# A nanobody against a bacterial cupin

Our target is a cupin type-2 domain-containing protein from Bacillales. The site we are looking at combines strands with neighbouring loops, and mixes hydrophobic side chains with polar and charged ones.

Here is the target: MEIKQREKQTDVVQAFFQHQYPNANVTVGYVTIPAGERLPKEGTTAHHEQEYSYVLKGSLKGESGKEPYEINAGEFSYIPAGEPHWCVNEGQEAVELVYAMVETK

And here is the starting binder, a nanobody: ELQLVESGGGLVQAGGSLTVSCAASGDISTIDAMGWSRQAPGKERELVAEIIQWGATNYADTVKGRFTISRDNAKNTLYLQMNSLKPEDTAMYYCAAKRSYLSRKYDHWGQGTQVTVSG

A model of the two together, with the target as the first chain:
Amino acid sequence: MEIKQREKQTDVVQAFFQHQYPNANVTVGYVTIPAGERLPKEGTTAHHEQEYSYVLKGSLKGESGKEPYEINAGEFSYIPAGEPHWCVNEGQEAVELVYAMVETK
Amino acid sequence: ELQLVESGGGLVQAGGSLTVSCAASGDISTIDAMGWSRQAPGKERELVAEIIQWGATNYADTVKGRFTISRDNAKNTLYLQMNSLKPEDTAMYYCAAKRSYLSRKYDHWGQGTQVTVSG
């Protein structure tokens, strides 16, 4: 059993567990998104990983698979691998979330 | 198409300093993060530093406190300031960019610039 504590000073993304299995790669971590930031800055992004998130603080708004969404503190989200998406923190405080990125082979 | 061109590599004595640069051109508006990776002969490529679009940075433990990544958005140029260089820092240094900051994989790479630390 491994226990890790997040650093409160800013890193880009705090990946706490990065495990490589025969048929999957799994990353679990923590991210802080400053007020006003859009990800990506323009357009959409997509990636090979399945993306799971839980919002600890704040709210994110955006689109995924051309469907508009809002996710608030206390909510989980799943973005399928390859699905185009974008999000923005339109609030005045940083958004904090836990994420898992799962690449299957 | 996004292009990344590194420069500023060279030969430097141990304990010395060097700055390498990466000029980005083309479709840069969708880049979420940029970084520097290095590869020494016979070793795997190692991410040494990265910077995301809002300025947050991450460093490998082997370079923390010695290397500083920065970006000049007006010039679309990424920098790596390397101080207190050691012979084990000798490597080809590659500029990289990715469009999804949560992804582990960088999708665009430069040709690399050689840094050699002697003595």
């Amino acid at each position: 059993m491994e226990i890790k504590q997040r650093e409160k000073q800013t890193d880009v993304v705090q990946a706490f567990f990065q495990h490589q299995y025969p048929n999957a790669n799994v990353t679990v971590g923590y991210v802080t998104i400053p007020a006003g930031e859009r990800l990506p800055k323009e357009g959409t992004t997509a990636h090979h990983e399945q993306e799971y998130s839980y919002v600890l603080k704040g709210s994110l708004k955006g689109e995924s698979g051309k469907e508009p969404y809002e996710i608030n503190a206390g909510e989980f989200s799943y973005i399928p691998a390859g699905e185009p998406h974008w999000c923005v923190n339109e609030g005045q405080e940083a958004v904090e979330l836990v994420y898992a990125m799962v690449e299957t082979k | 198409e996004l292009q990344l061109v590194e420069s500023g590599g060279g030969l430097v004595q141990a304990g010395g300093s060097l700055t390498v640069s990466c000029a980005a051109s083309g479709d840069i508006s969708t880049i979420d993060a940029m970084g520097w990776s290095r590869q020494a002969p016979g070793k795997e490529r190692e991410l040494v530093a990265e910077i995301i679009q809002w300025g947050a940075t991450n460093y490998a433990d082997t370079v923390k406190g010695r290397f500083t990544i920065s970006r000049d958005n007006a010039k679309n140029t990424l920098y790596l300031q390397m101080n207190s260089l050691k012979p084990e820092d000798t490597a080809m240094y590659y500029c990289a960019a990715k469009r999804s900051y949560l992804s582990r994989k960088y999708d665009h790479w430069g040709q690399g610039t050689q840094v050699t630390v002697s003595g």

Numbering runs sequentially along each chain, with no antibody scheme. Every structure and every effect on binding here comes from computation, not from experiment. Replacements are always in the binder, and each variant is built on and compared with the best so far, our working design.

## 1. D32→I and W54→V

D32, in the binder's CDR1 loop, rests against target P40, while W54, in CDR2, covers target P34, E37 and L39. The variant with D32→I and W54→V is predicted to bind less tightly than the start, which we keep. It has no reliable modelled placement, so contacts cannot tell us why.

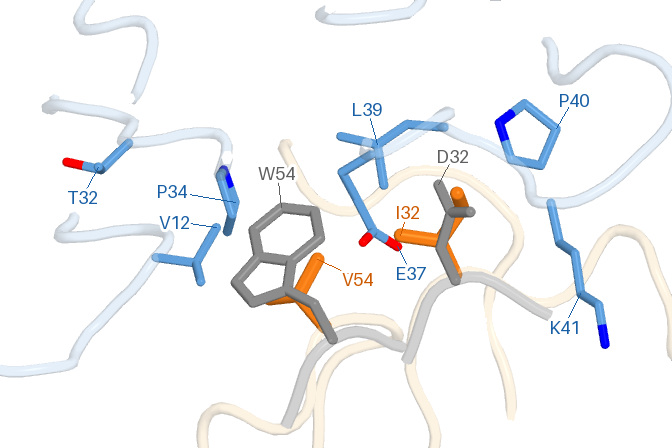
D32→I and W54→V, with old side chains gray, new ones orange and target residues, including P34, L39 and P40, blue. Dashes in these pictures mark polar contacts in a single prediction; some don't hold up in repeat predictions, and the text doesn't count them.

## 2. D32→E

Now the aspartate beside target P40 grows by one carbon. If D32→E is made, the binder is expected to bind better, and this becomes the working design. E32 reaches target L39, P40 and T45, probably thanks to its extra length. Binder Q53 also gains a hydrogen bond to target E37, and W54 gains contact with target V13 and V31.

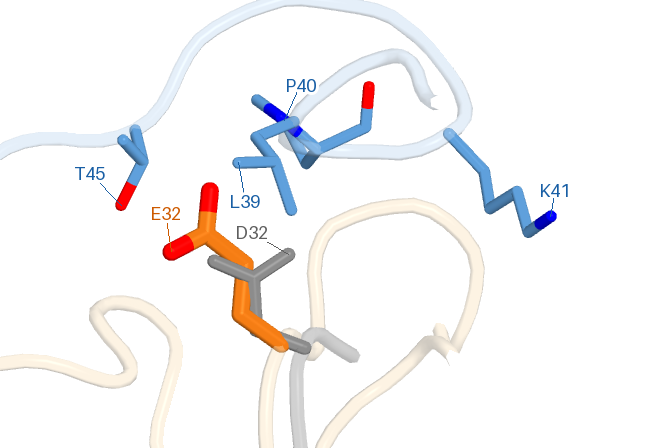
D32→E beside target L39, P40, K41 and T45.

## 3. N58→Q and S103→T

N58, in CDR2, hydrogen-bonds to the backbone of target V13, and S103, in CDR3, to target E49. Here's the takeaway for N58→Q with S103→T: predicted binding deteriorates, so neither stays. Q58 keeps its bond, T103 merely touches target E49, and binder Q53 and W54 lose contact with target L39 and V13, respectively. Either replacement could be responsible.

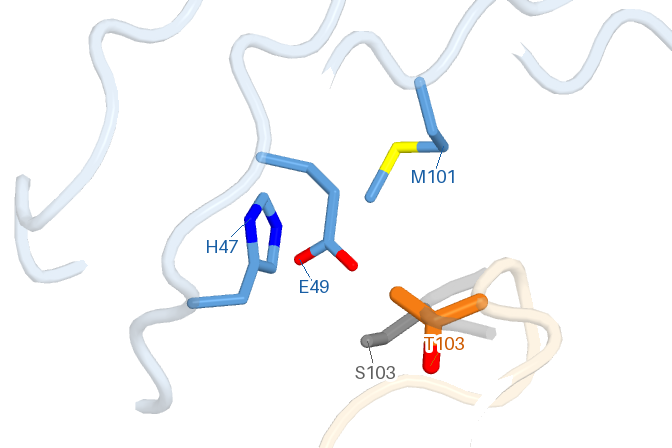
S103→T near target H47, E49 and M101.

## 4. Q53→I and R104→A

Q53, in CDR2, lies along target L39 to K41, hydrogen-bonding to E37 and the backbone of R38 and K41. R104, in CDR3, touches target T27. The variant with Q53→I and R104→A is modelled to bind less tightly than the working design, and is dropped. I53 retains only contact with target K41, and A104 hardly reaches the target. Losing glutamine's hydrogen bonds is the likelier cost.

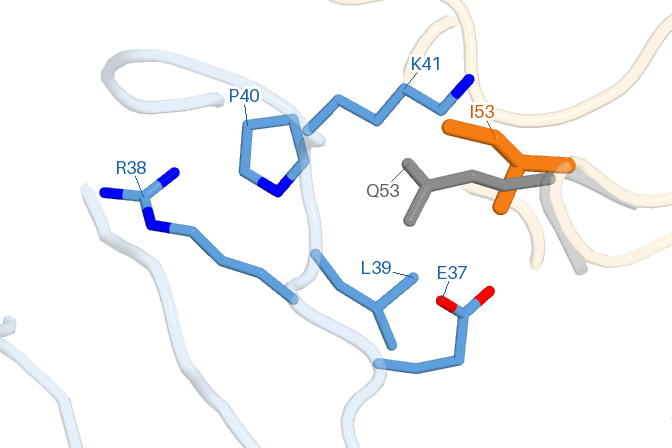
Q53→I alongside target residues E37 to K41.

## 5. S29→T and S100→P

S29, in CDR1, meets target E42 and forms a backbone-to-backbone hydrogen bond with it. S100, in CDR3, leans on target H47. If S29→T and S100→P are made, the binder is predicted to bind far worse, so we keep neither. No dependable complex emerges. Proline restricts the backbone and might distort CDR3, but its effect isn't isolated.

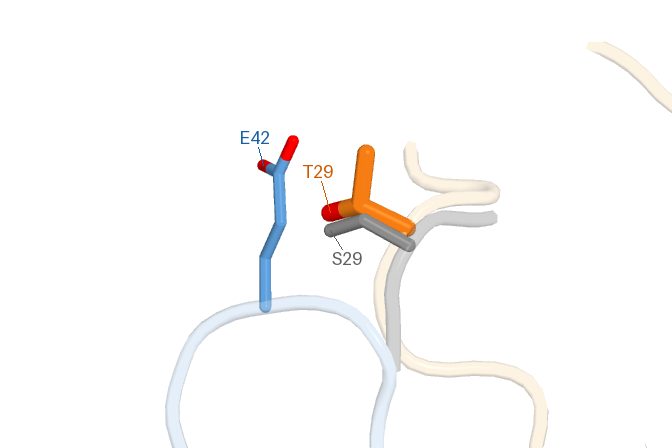
S29→T near target E42, with the variant laid onto the earlier design's pose.

## 6. I52→Y and L102→I

I52, in CDR2, touches target V13, and L102, in CDR3, sits against target Y99 and M101. The takeaway for I52→Y with L102→I: computed binding deteriorates, and the working design stands. Both positions keep their partners, I102 adds target E51, and binder A56 meets target D11. These contacts don't explain the loss.

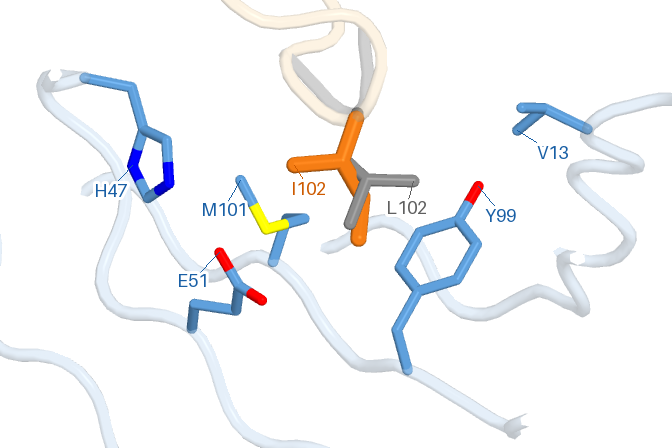
L102→I among target E51, Y99 and M101.

## 7. L102→Y

This time only the leucine against target Y99 and M101 changes. The L102→Y variant is predicted to bind far less tightly than the working design, and is set aside. Tyrosine adds target V31 and E51, but binder I52 loses target V13, and W54 loses target V13 and V31. The larger ring may push CDR2 away from this hydrophobic patch.

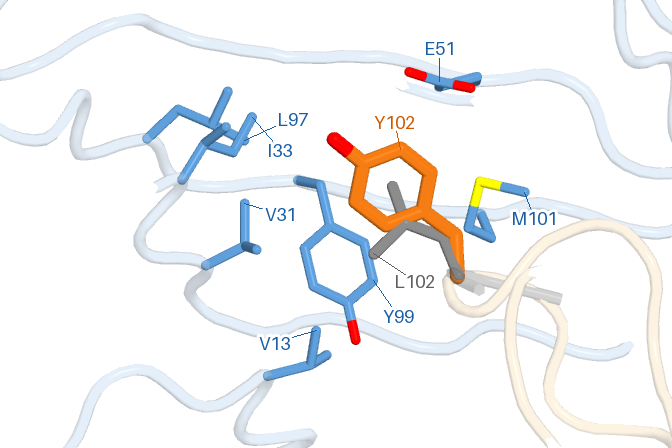
L102→Y among target V13, V31, E51, Y99 and M101.

## 8. I52→L and Y101→I

I52 touches target V13, as does Y101, in CDR3, which also meets target V31 and L39. If I52→L and Y101→I are made, the binder is expected to bind better, and both join the working design.

L52 now meets target V12, and I101 keeps target V13 and L39. W54 trades target V13 and V31 for I33, binder T30 and A56 pick up target P40 and D11, respectively, and binder N58 loses its hydrogen bond. The loops may settle into a better fit, though neither replacement can take the credit alone.

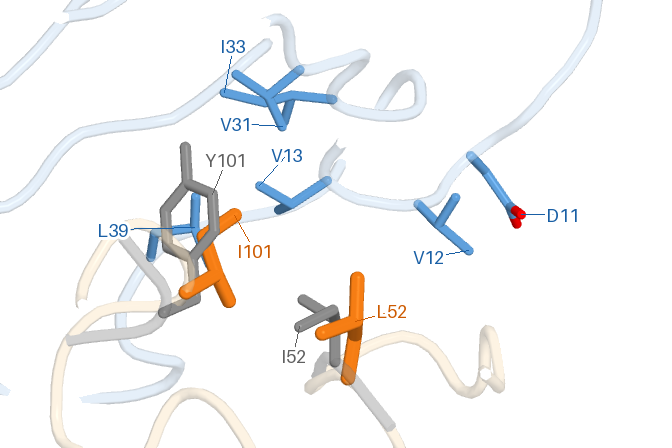
I52→L and Y101→I near target V12, V13, V31 and L39.

## 9. E32→I and W54→P

E32 rests on target L39 and P40. W54 now hydrogen-bonds to the backbone of target D11 and spreads over D11, I33, P34, E37 and L39. Here's the takeaway for E32→I with W54→P: predicted binding deteriorates sharply, and both are discarded. The binder cannot be placed with confidence, plausibly in part because proline offers neither tryptophan's broad surface nor a hydrogen-bond donor.

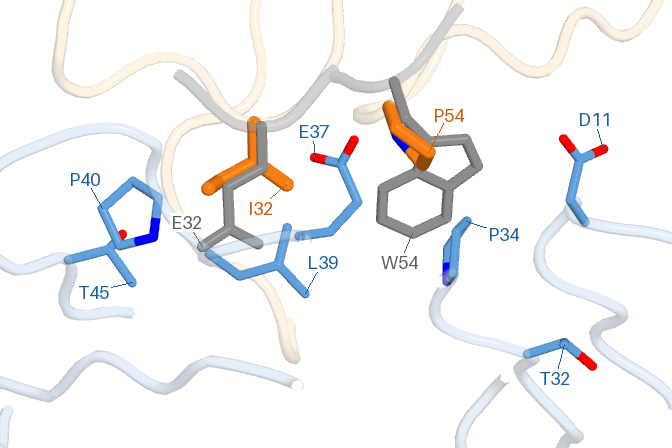
E32→I and W54→P near target D11, P34, L39 and P40, with the variant laid onto the earlier design's pose.

## 10. S29→L and S103→M

At this point S29 simply touches target E42, and S103 hydrogen-bonds to target E49. The variant with S29→L and S103→M is predicted to bind about as tightly as the working design, which stays. L29 forms backbone hydrogen bonds with target K41 and E42, while M103 gives up its bond and touches target H47. Binder T30 and S100 lose target P40 and H47, respectively. Gains and losses may cancel.

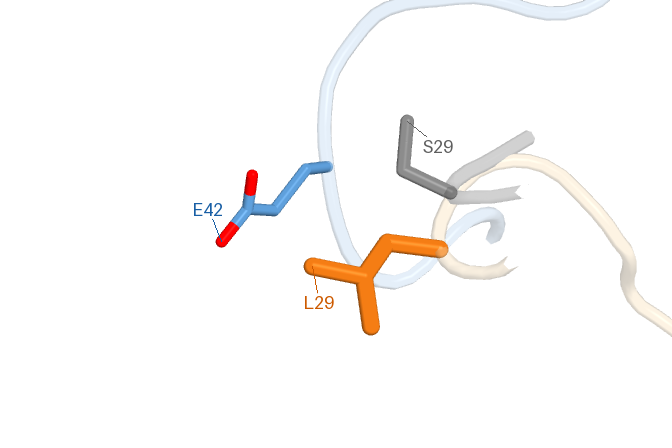
S29→L beside target E42.

## 11. I101→Y and L102→V

I101 contacts target V13 and L39, while L102 nestles among target V13, V31, E51, Y99 and M101. If I101→Y and L102→V are made, the binder is expected to bind far worse, so neither is kept. There is no trustworthy structure to inspect. Earlier designs accommodated tyrosine at 101, so suspicion falls on valine's shorter reach, though both may contribute.

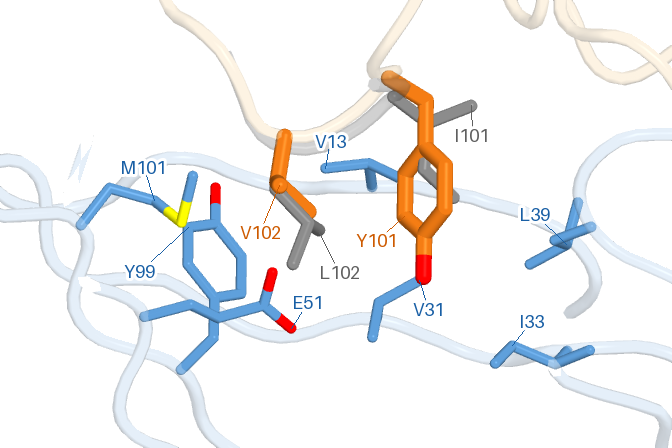
I101→Y and L102→V near target V13, V31, L39, Y99 and M101.

## 12. S29→G and R99→D

S29 touches target E42, and R99, in CDR3, hydrogen-bonds through its backbone to target T45. The takeaway for S29→G with R99→D: predicted binding improves, and both enter the working design.

G29 bonds backbone to backbone with target K41 and E42, D99 keeps the bond to target T45, and binder T30 loses its hold on target P40. Glycine's flexibility may help, but L29 made the same bonds without a net gain, so the charge reversal at 99 could matter too.

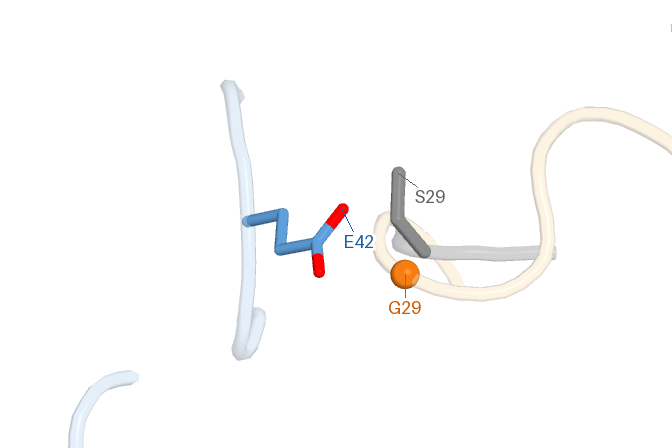
S29→G beside target E42.

## 13. E32→V

We return to the glutamate against target L39 and P40. The E32→V variant is modelled to bind less tightly than the working design, so glutamate stays. Valine keeps both partners, but binder Q53 loses target L39 and I101 loses target V13. A short, branched side chain may shift how the neighbouring loops sit.

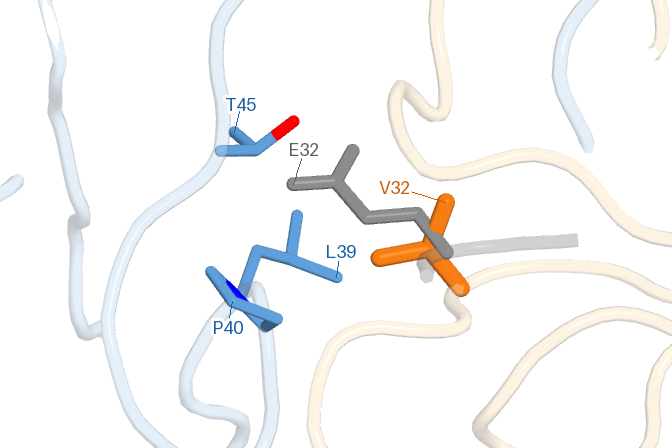
E32→V near target L39, P40 and T45.

## 14. E32→Y

Next, an aromatic ring takes that glutamate's place beside target L39 and P40. If E32→Y is made, the binder is predicted to bind far worse, and we leave it behind. No convincing bound arrangement appears; the ring may be too bulky for this spot.

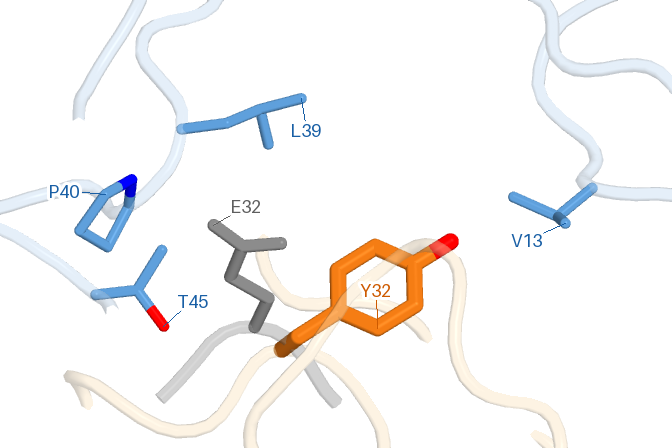
E32→Y near target V13, L39, P40 and T45.

## 15. W54→H and D99→Y

W54 spans target D11, I33, P34, E37 and L39, and D99's backbone bonds to target T45. Here's the takeaway for W54→H with D99→Y: computed binding deteriorates greatly, and neither is retained. Position 99 keeps its bond. H54 touches only target V12, P34 and E37, without the hydrogen bond to target D11, which binder A56 also leaves. The smaller ring is the likelier culprit, though it isn't tested alone.

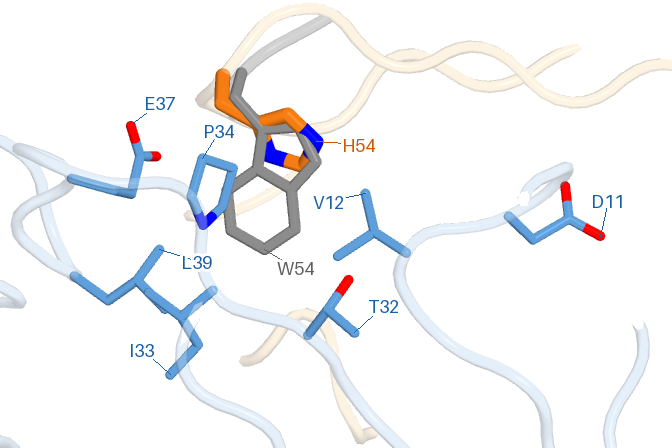
W54→H among target D11, V12, P34, E37 and L39.

## 16. R104→S

R104 now only grazes target Q18, Q20, T27 and E49. The R104→S variant is predicted to bind about as tightly as the working design, which keeps its arginine. Serine just brushes target T27 and E49, suggesting that this position contributes little.

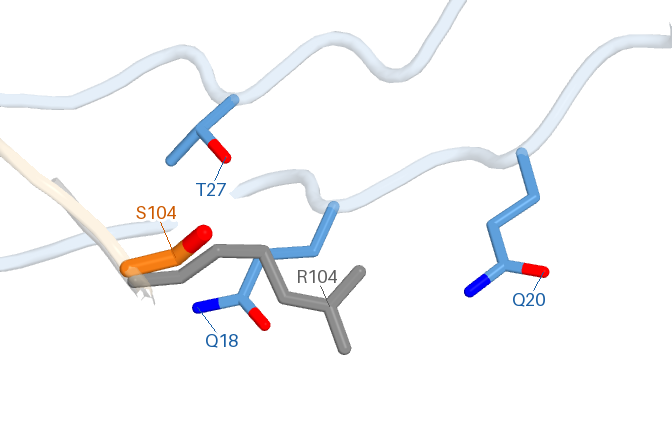
R104→S near target Q18, Q20 and T27.

## 17. E32→D

Here the glutamate on target L39 and P40 reverts to aspartate. If E32→D is made, the binder is expected to bind worse, so E32 remains. Aspartate scarcely reaches either partner, and binder Q53 loses its hydrogen bond to target E37 and its packing against K41. With the charge unchanged, length is the likely difference.

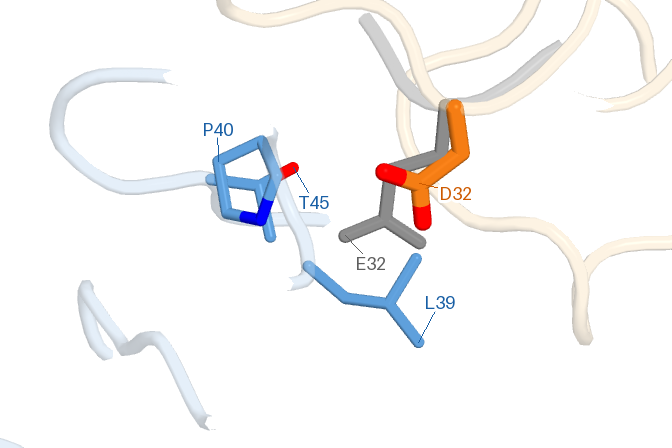
E32→D near target L39, P40 and T45.

## 18. I31→R

I31, in CDR1, makes only glancing contact with target P40. The takeaway for I31→R: predicted binding deteriorates, and isoleucine stays. Arginine finds no lasting partner, while binder D27 ends up near target E42. Repulsion between those negative charges may account for the loss.

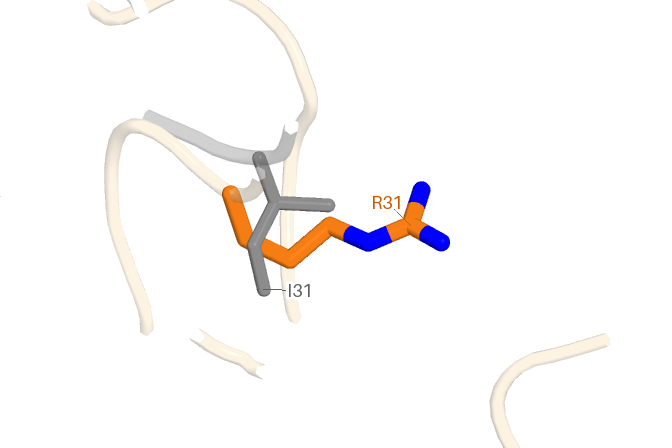
I31→R, with no target residue close enough to be drawn.

## 19. T30→S and A33→I

In CDR1, T30 skims target P40, E42, T44 and T45, and A33 has no consistent target contact. The variant with T30→S and A33→I is predicted to bind less tightly than the working design, and is dropped. S30 stays marginal and I33 finds no steady partner, but binder G29 loses its backbone bond to target K41, perhaps because the loop changes shape.

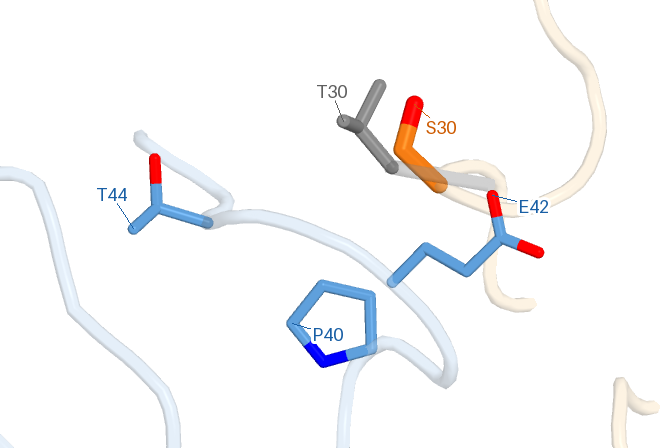
T30→S near target P40, E42 and T44.

## What this target wants from a binder

The best design overall is variant 12, carrying S29→G, D32→E, I52→L, R99→D and Y101→I. It is predicted to bind far better than the start, with moderate confidence in its modelled interface.

Here is its sequence: ELQLVESGGGLVQAGGSLTVSCAASGDIGTIEAMGWSRQAPGKERELVAEILQWGATNYADTVKGRFTISRDNAKNTLYLQMNSLKPEDTAMYYCAAKDSILSRKYDHWGQGTQVTVSG

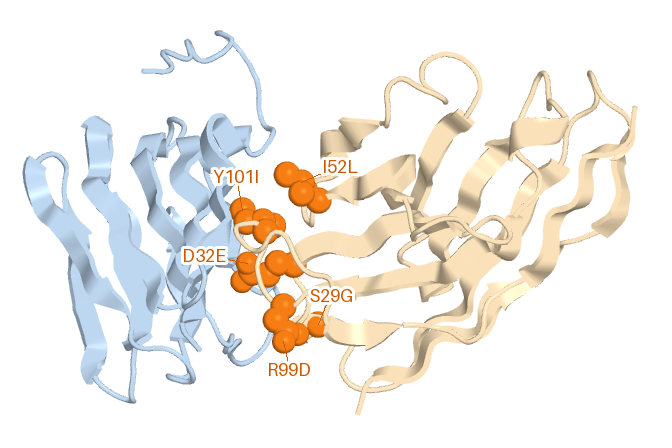
The whole final complex, with the target pale blue, the binder pale orange and side chains that differ from the start as orange spheres.

In CDR1, the predictions favor glutamate at 32, long and unbranched, against target L39 and P40. This is our clearest lesson, since aspartate, valine and tyrosine each do worse as single replacements. Glycine at 29 and CDR3's aspartate at 99 are favored as a pair, both gripping the target loop from K41 to T45 through their backbones.

In CDR2, they favor a hydrogen-bonding glutamine at 53 for target E37 and the nearby backbone, and a broad tryptophan at 54 bridging target D11 and the surface around P34. The evidence for both comes from contacts and paired replacements.

Around target V12, V13 and V31, they favor medium-sized aliphatic side chains: L52 together with I101, and leucine at 102, which also reaches target Y99 and M101. Further along CDR3, S100 touches target H47, S103 hydrogen-bonds to target E49, and K105, never varied, forms a salt bridge with target E103. Position 104 tolerates serine.

The predictions argue against tyrosine at 32 or 102 and arginine at 31, and, less certainly, against a smaller residue at 54 or proline at 100. And as L102→Y suggests, a side chain that gains partners can still lower predicted binding when its neighbours lose theirs.